# A nanobody against a DUF4440 protein

The target was a DUF4440 domain-containing protein from Pseudomonadota. Its binding site combined a helical face with neighbouring strands and loops.

Target sequence: MLKNKIAYSALLIATFFISFNAHSEEARIENAEERQVMSLINKMTSSLQRGDIEKVMSTYEEGAIVMFEPGMALADREVSAQIFQEMAALKPEVTYSGHEVFIAGNIAMHISPWSMKGKTPDGQEVKQSGLSVAILRRQKDGDWKMIIDNPYASRLEN

Starting nanobody: QVQLQESGGGLVQAGGSLRLSCAASGQGLGVLAMGWFRQAPGKEREFVALINPYTGRTYYADSVQGRFTISRDNAETTVYLQMNSLKPEDTAVYYCAAGVFALRDLPGLYKYWGQGTQVTVSS

Here is the predicted structure of the unmutated complex.
């Protein structure tokens, strides 16, 4: 009778360890994928700040939609690159005040408040801020690319 | 390489009307917002009006709201400024400009400029 209680308790402990390890591994995998998504967003931002438009465009899928204004769903890659080149001329300094990442299979959503400081070529100071919502798709190599980029999501708040 | 040419300026009496035109040529016109700025003697260049090339949405400085109308020929690369109920304070050189419209009221964000057309409103 005492041996059976001890054996049952040891089995319970083993079950607990297996469940705890599986839960910890799942949390670590989710955090790693979240960091991959954030790394892609940071690559886009740092490339824009350096004026490396080729690298900016590499963070988007070929048919990605970029919203440079509400209602302006632009999928033309050459035109988008020209607009990013004009933005880079402001020598922007972009700051994110937080990040949320949600992953469902091969689709991710990144949400972040952002602010930017820059200067026009003739020396006028530029300041902007907003709420960015980006949708990303996992690529075959395990990397991520944006398929929808809307940095002006906050305009729907009155 | 975008080139802008204004026309339609001149002398008009207060309360009158003028229509300015801006003919654009070159590559990349469909991405750039087009609009109007003006500069009175001794003053900084100021925003007047802008039209979004994709949505057709229009934006105006407070000083011209309700009196001026910007429009664009969808088949052409020409932008118009209809100026009604003109006042002596509307006297300025009017410039057509094209650029990234996300920061609409800052002239330093407009890469392409016309040479300007004089509008003079007499009392």
């Amino acid at each position: 009778m005492l041996k059976n209680k001890i054996a049952y308790s040891a089995l319970l402990i083993a079950t607990f360890f297996i469940s705890f390890n599986a839960h910890s591994e799942e949390a670590r995998i989710e955090n790693a994928e979240e960091r991959q998504v954030m790394s892609l967003i940071n690559k886009m931002t740092s490339s824009l700040q350096r004026g490396d438009i080729e690298k900016v465009m590499s963070t988007y899928e070929e048919g990605a939609i970029v919203m440079f204004e509400p209602g302006m769903a632009l999928a033309d890659r050459e035109v988008s690159a020209q607009i990013f080149q004009e933005m880079a001329a402001l020598k922007p300094e972009v700051t994110y005040s937080g990040h949320e990442v949600f992953i469902a299979g091969n689709i991710a959503m990144h949400i972040s408040p952002w602010s930017m400081k820059g200067k026009t070529p003739d020396g006028q100071e530029v300041k902007q801020s907003g709420l960015s919502v980006a949708i990303l798709r996992r690529q075959k190599d395990g990397d991520w690319k944006m398929i929808i980029d809307n940095p002006y999501a906050s305009r729907l708040e009155n | 390489q975008v080139q802008l040419q204004e026309s339609g300026g001149g002398l008009v009496q207060a309360g009158g009307s003028l229509r300015l035109s801006c003919a654009a040529s070159g590559q990349g016109l469909g991405v750039l917002a087009m609009g109007w700025f003006r500069q009175a003697p001794g003053k900084e260049r100021e925003f007047v009006a802008l039209i979004n090339p994709y949505t057709g949405r229009t934006y105006y400085a407070d000083s011209v709201q309700g009196r001026f109308t910007i429009s664009r020929d969808n088949a052409e690369t020409t932008v118009y400024l209809q100026m009604n109920s003109l006042k002596p304070e509307d006297t300025a050189v009017y410039y057509c400009a094209a650029g990234v419209f996300a920061l609409r009221d800052l002239p330093g964000l407009y890469k392409y400029w016309g040479q300007g057309t004089q509008v003079t409103v007499s009392s």

Numbering ran sequentially along each chain, without an antibody scheme. All structures and binding effects here were computed and would need confirming by experiment. Each mutant carried one or more swaps in the binder and was compared with the running best, initially the starting nanobody.

## CDR1 and CDR2 beside the target's helix and strand

With Y54→A in CDR2, the binder ended up with weaker predicted binding. The tyrosine had rested against target M72 and L74, whereas the mutant could not be placed reliably. Alanine was probably too small to cover that hydrophobic patch, and Y54 stayed.

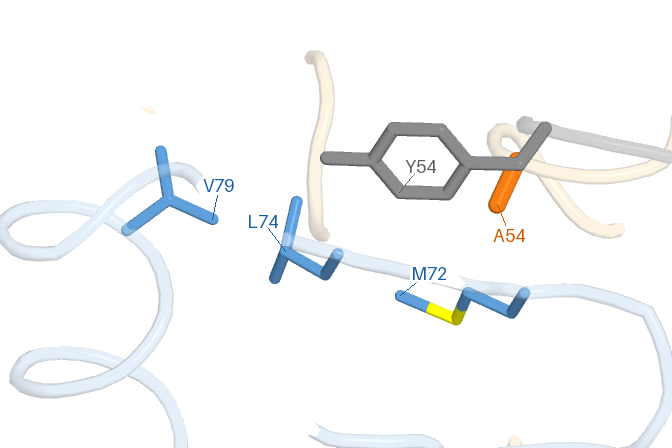
Y54→A overlaid on the earlier pose near target M72, L74 and V79, with the old side chain gray, the new one orange and target residues blue, as in all close-ups. Here and below, any dashes link polar atoms that lie close in one sampled model; the text counts only contacts that most of the models share.

L29→S + G30→L + L32→F in CDR1 was a predicted gain for binding. None of the old residues had held a steady contact, nor did S29. L30, however, now lay against target V79, Q82 and I83, and F32 against M72 and I83. The pose shifted: binder A102 gained a backbone hydrogen bond to target E69, and binder R57 approached the similarly charged target R155. Better hydrophobic coverage plausibly helped, though no swap could be credited alone. This became the running best.

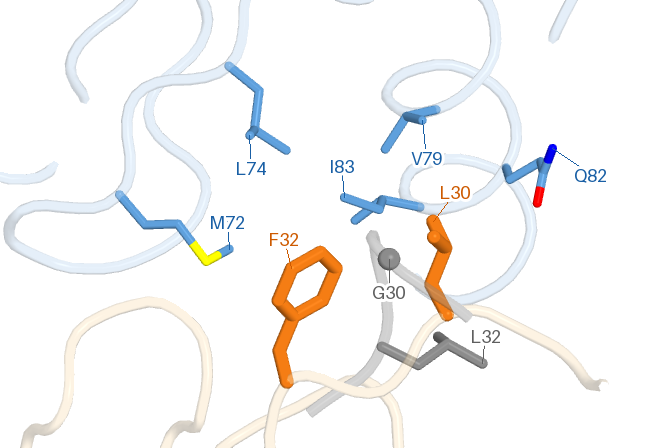
G30→L and L32→F beside target M72, V79, Q82 and I83.

Following F32→M + R57→I + F101→Y, the target was expected to be bound far worse than by the running best. No dependable pose emerged. The swaps removed the like charge near target R155, but also replaced F32's ring and added a hydroxyl to F101, which had nestled in CDR3 against target E86, M87 and L90. Their effects could not be separated, and none was kept.

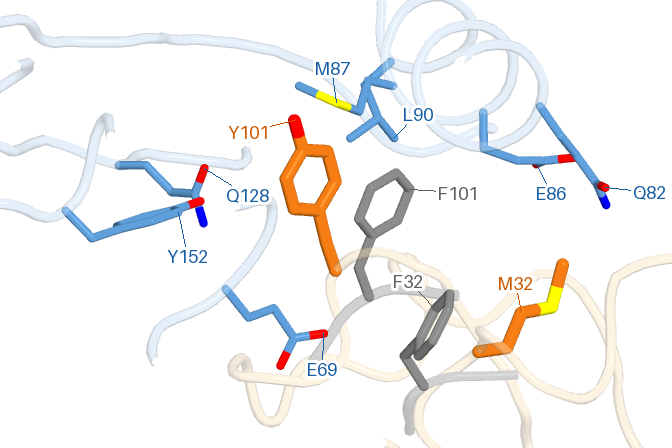
F32→M and F101→Y with target Q82, E86, M87 and L90.

As for Y54→M + F101→Y + L106→Q, modelled binding ended up far worse, with the placement uncertain. The discarded mutant lacked the ring over target M72 and L74, and was more polar at both 101 and 106, where leucine had touched target Q124 and V126. Any of these changes could have been responsible.

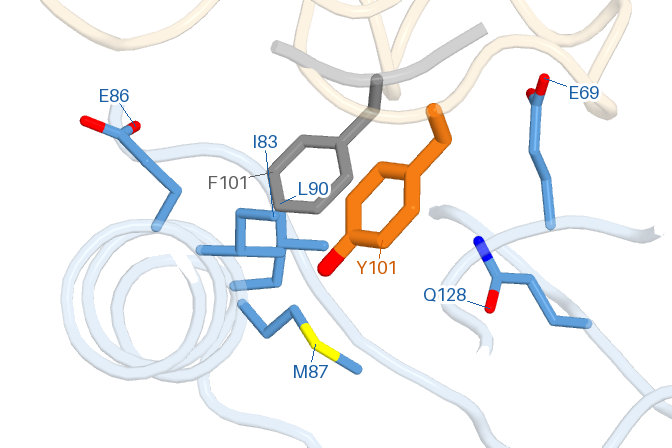
F101→Y among target I83, E86, M87 and L90.

## CDR3 across the target's E86 and Q124

F32→G + P107→T + L109→F was a large predicted loss and left no trustworthy pose. Glycine removed the side chain covering target M72 and I83, threonine replaced a proline that only grazed target Q124, and phenylalanine added bulk where L109 had met target L90 and T120. A cavity, a looser loop or crowding might each have contributed, and all the swaps were dropped.

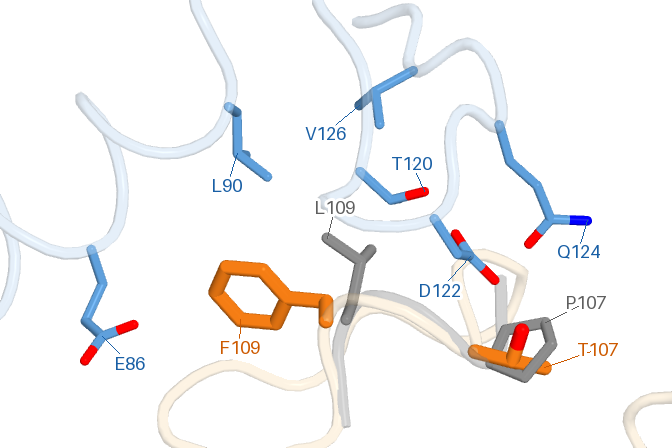
P107→T and L109→F overlaid on the earlier pose near target L90, T120 and Q124.

Following K111→D, predicted binding fell far below that of the running best. The lysine had formed a salt bridge with target E86, and the mutant found no convincing placement. Replacing an attractive charge with a repulsive one was the likely cause, so K111 remained.

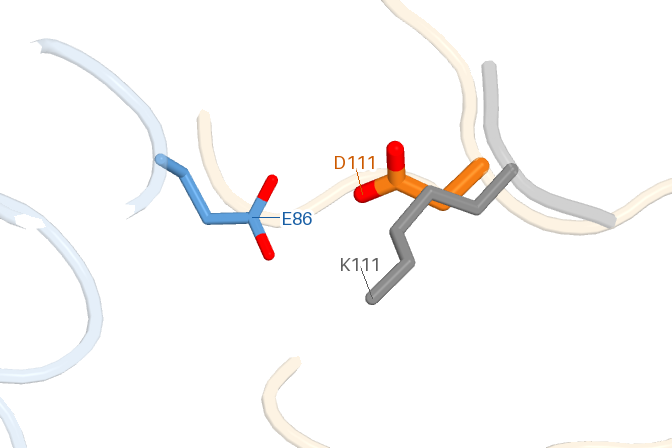
K111→D beside target E86.

With P107→E, the binder ended up far worse in the predictions and had no reliable pose. The proline's marginal contact with target Q124 did not explain so large an effect. Its ring may have held CDR3 in shape, and glutamate may also have been unwelcome near the acidic target D122. Proline was retained.

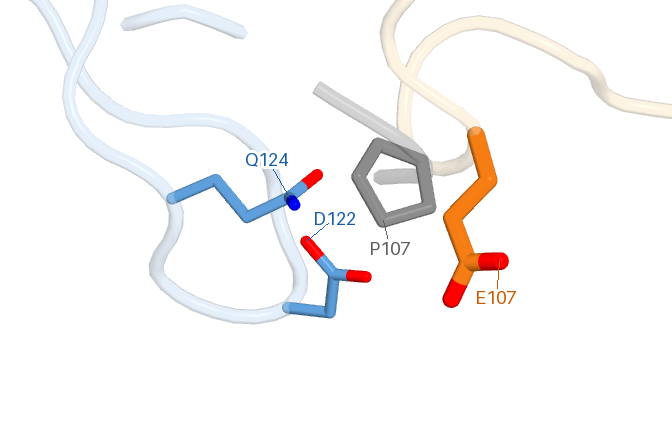
P107→E near target D122 and Q124.

Y54→G + F101→Y + L109→I was a large loss for computed binding, again without a credible pose. It stripped away the side chain over target M72 and L74, placed a hydroxyl near M87, and changed the branching against L90 and T120. The blame could not be apportioned, and the running best stood.

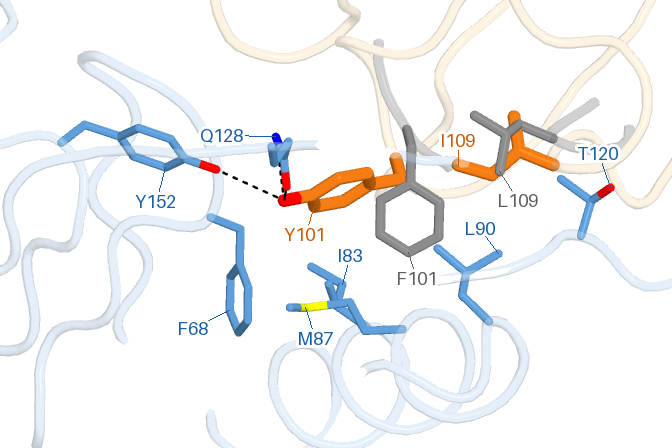
F101→Y and L109→I with target M87, L90 and T120.

Following L106→I, the target was predicted to be bound better than by the running best. Isoleucine kept leucine's contacts with target Q124 and V126, while binder L109 now reached V126 too. Branching closer to the backbone may have settled the loop more snugly on this strand. The swap was carried forward.

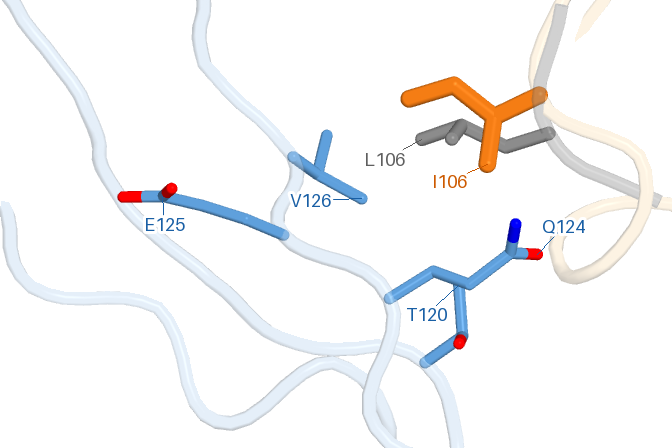
L106→I beside target Q124, E125 and V126.

## CDR1 and CDR3 around the target's I83 and E69

As for L30→S + R104→H + P107→L, the binder ended up with far weaker predicted binding. S30 exchanged leucine's contacts with target V79, Q82 and I83 for a backbone hydrogen bond to Q82. H104 lost arginine's contact with target Q128, and L107, like proline, only brushed Q124. Elsewhere, binder F101 picked up target L90, but binder Y54 lost a hydrogen bond to the backbone of target A73. Lost hydrophobic cover and the missing proline were both plausible causes, and the mutant was set aside.

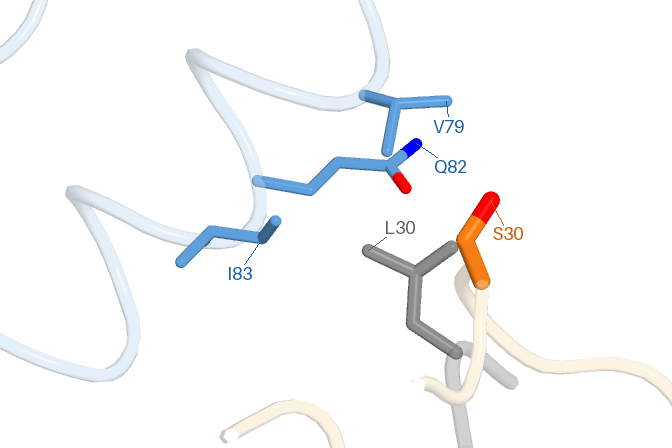
L30→S beside target V79, Q82 and I83.

A102→S + L103→I + R104→E in CDR3 was a gain for modelled binding. S102 preserved the backbone hydrogen bond to target E69 and added another through its hydroxyl, a natural partner for a carboxylate. Position 103 moved from target E69, P70 and Y152 to Q128, which R104 had previously touched, while E104 made no lasting contact. The added bond was an appealing explanation but was not tested alone. The mutant became the running best.

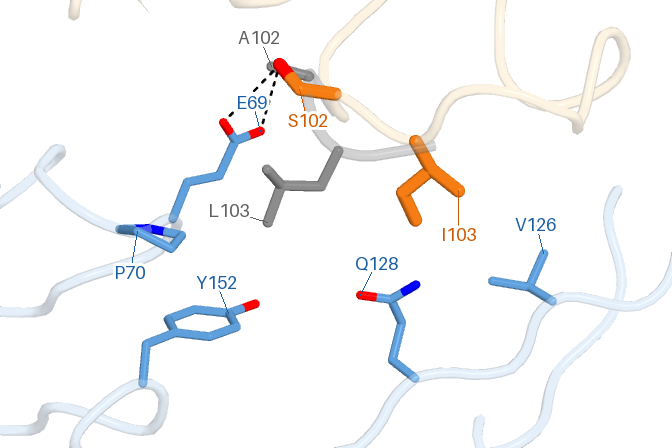
A102→S and L103→I with target E69, P70, Q128 and Y152.

Following F32→L, predicted binding was worse than that of the running best. Phenylalanine had spanned target M72, V79 and I83, whereas leucine reached only I83. Binder L30 also lost target Q82, although F101 gained L90. The broad ring apparently bridged helix and strand better, and it was kept.

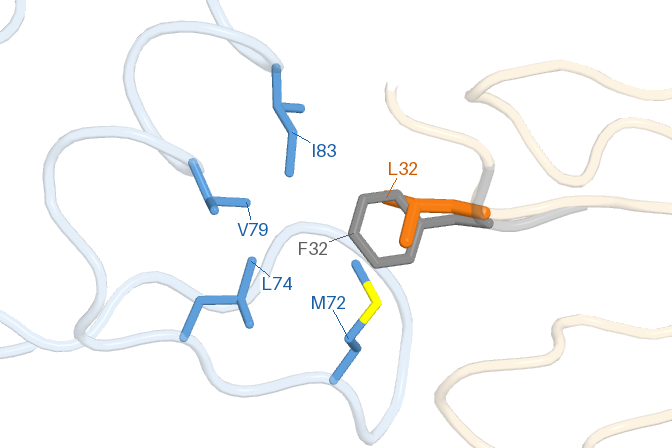
F32→L among target M72, V79 and I83.

With S102→Y + I106→H + G108→M, expected binding ended up far worse, and the pose was unresolved. Bulky side chains replaced the serine bonded to target E69 and the glycine whose backbone bonded to Q124, while a polar ring replaced the isoleucine against V126. Crowding was a reasonable guess, and none of the swaps survived.

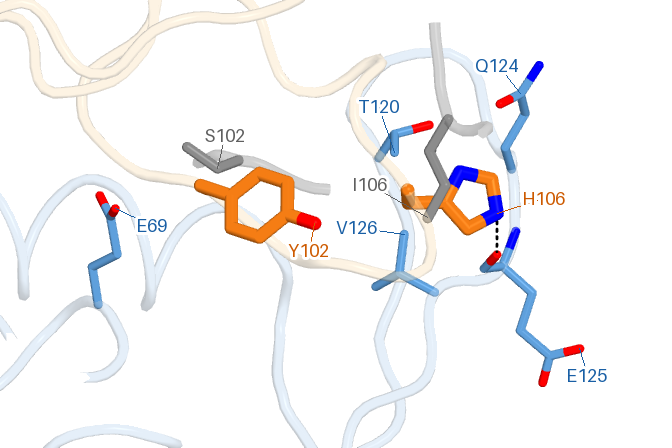
S102→Y and I106→H with target E69, Q124 and V126.

F101→Y alone was a large predicted loss. Tyrosine kept the contacts with target E86 and M87 and even formed hydrogen bonds to their backbone, while binder L30 lost target I83. These contacts did not readily explain the drop, though accommodating the hydroxyl may have disturbed the fit. The result agreed with the earlier mutants containing this swap, and F101 stayed.

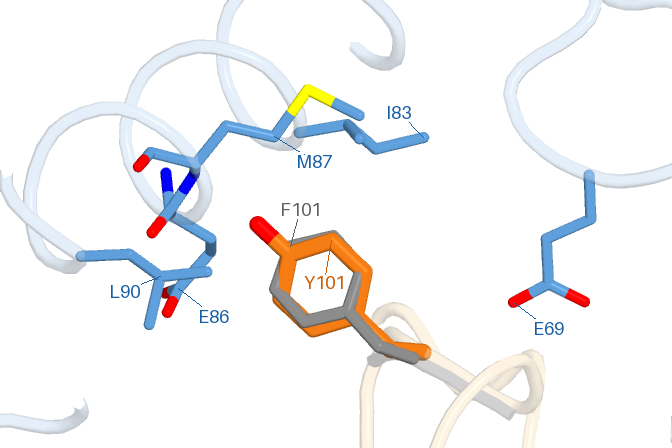
F101→Y beside target I83, E86, M87 and L90.

Following G108→H, the target was expected to be bound far worse than by the running best, and no secure placement was found. Glycine's backbone had hydrogen-bonded to target Q124. As with methionine earlier, a side chain may have lacked room or disfavoured the required backbone turn. The swap was not kept.

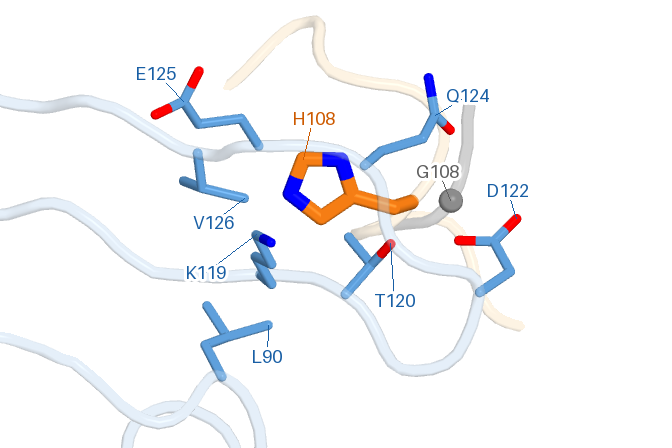
G108→H overlaid on the earlier pose near target T120, D122 and Q124.

## The assembled interface

The best design carried L29→S + G30→L + L32→F + A102→S + L103→I + R104→E + L106→I. It was predicted to bind far better than the start, with moderate confidence in its interface.

Final nanobody: QVQLQESGGGLVQAGGSLRLSCAASGQGSLVFAMGWFRQAPGKEREFVALINPYTGRTYYADSVQGRFTISRDNAETTVYLQMNSLKPEDTAVYYCAAGVFSIEDIPGLYKYWGQGTQVTVSS

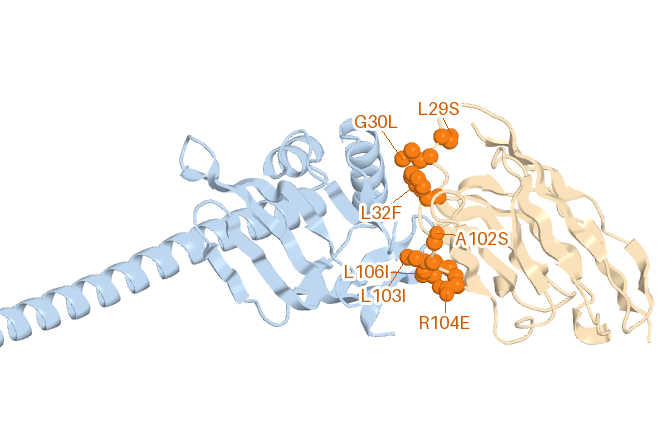
The final complex, with the target pale blue, the binder pale orange and side chains differing from the start as orange spheres.

The predictions favoured hydrophobic cover over target M72, L74, V79 and I83, supplied by aromatic rings at binder positions 32 and 54 and, less certainly, leucine at 30. In CDR3 they favoured phenylalanine at 101 against target M87, isoleucine at 106 against V126, and a positive charge at 111 opposite E86. Binder N52 and S102 supplied hydrogen bonds to target E69, and L109 covered target L90 and T120, though none was tested alone.

The changes to avoid, by these predictions, were smaller side chains at 32 or 54, a hydroxyl at 101, an acid at 111, and replacement of P107 or G108, which probably shaped the loop.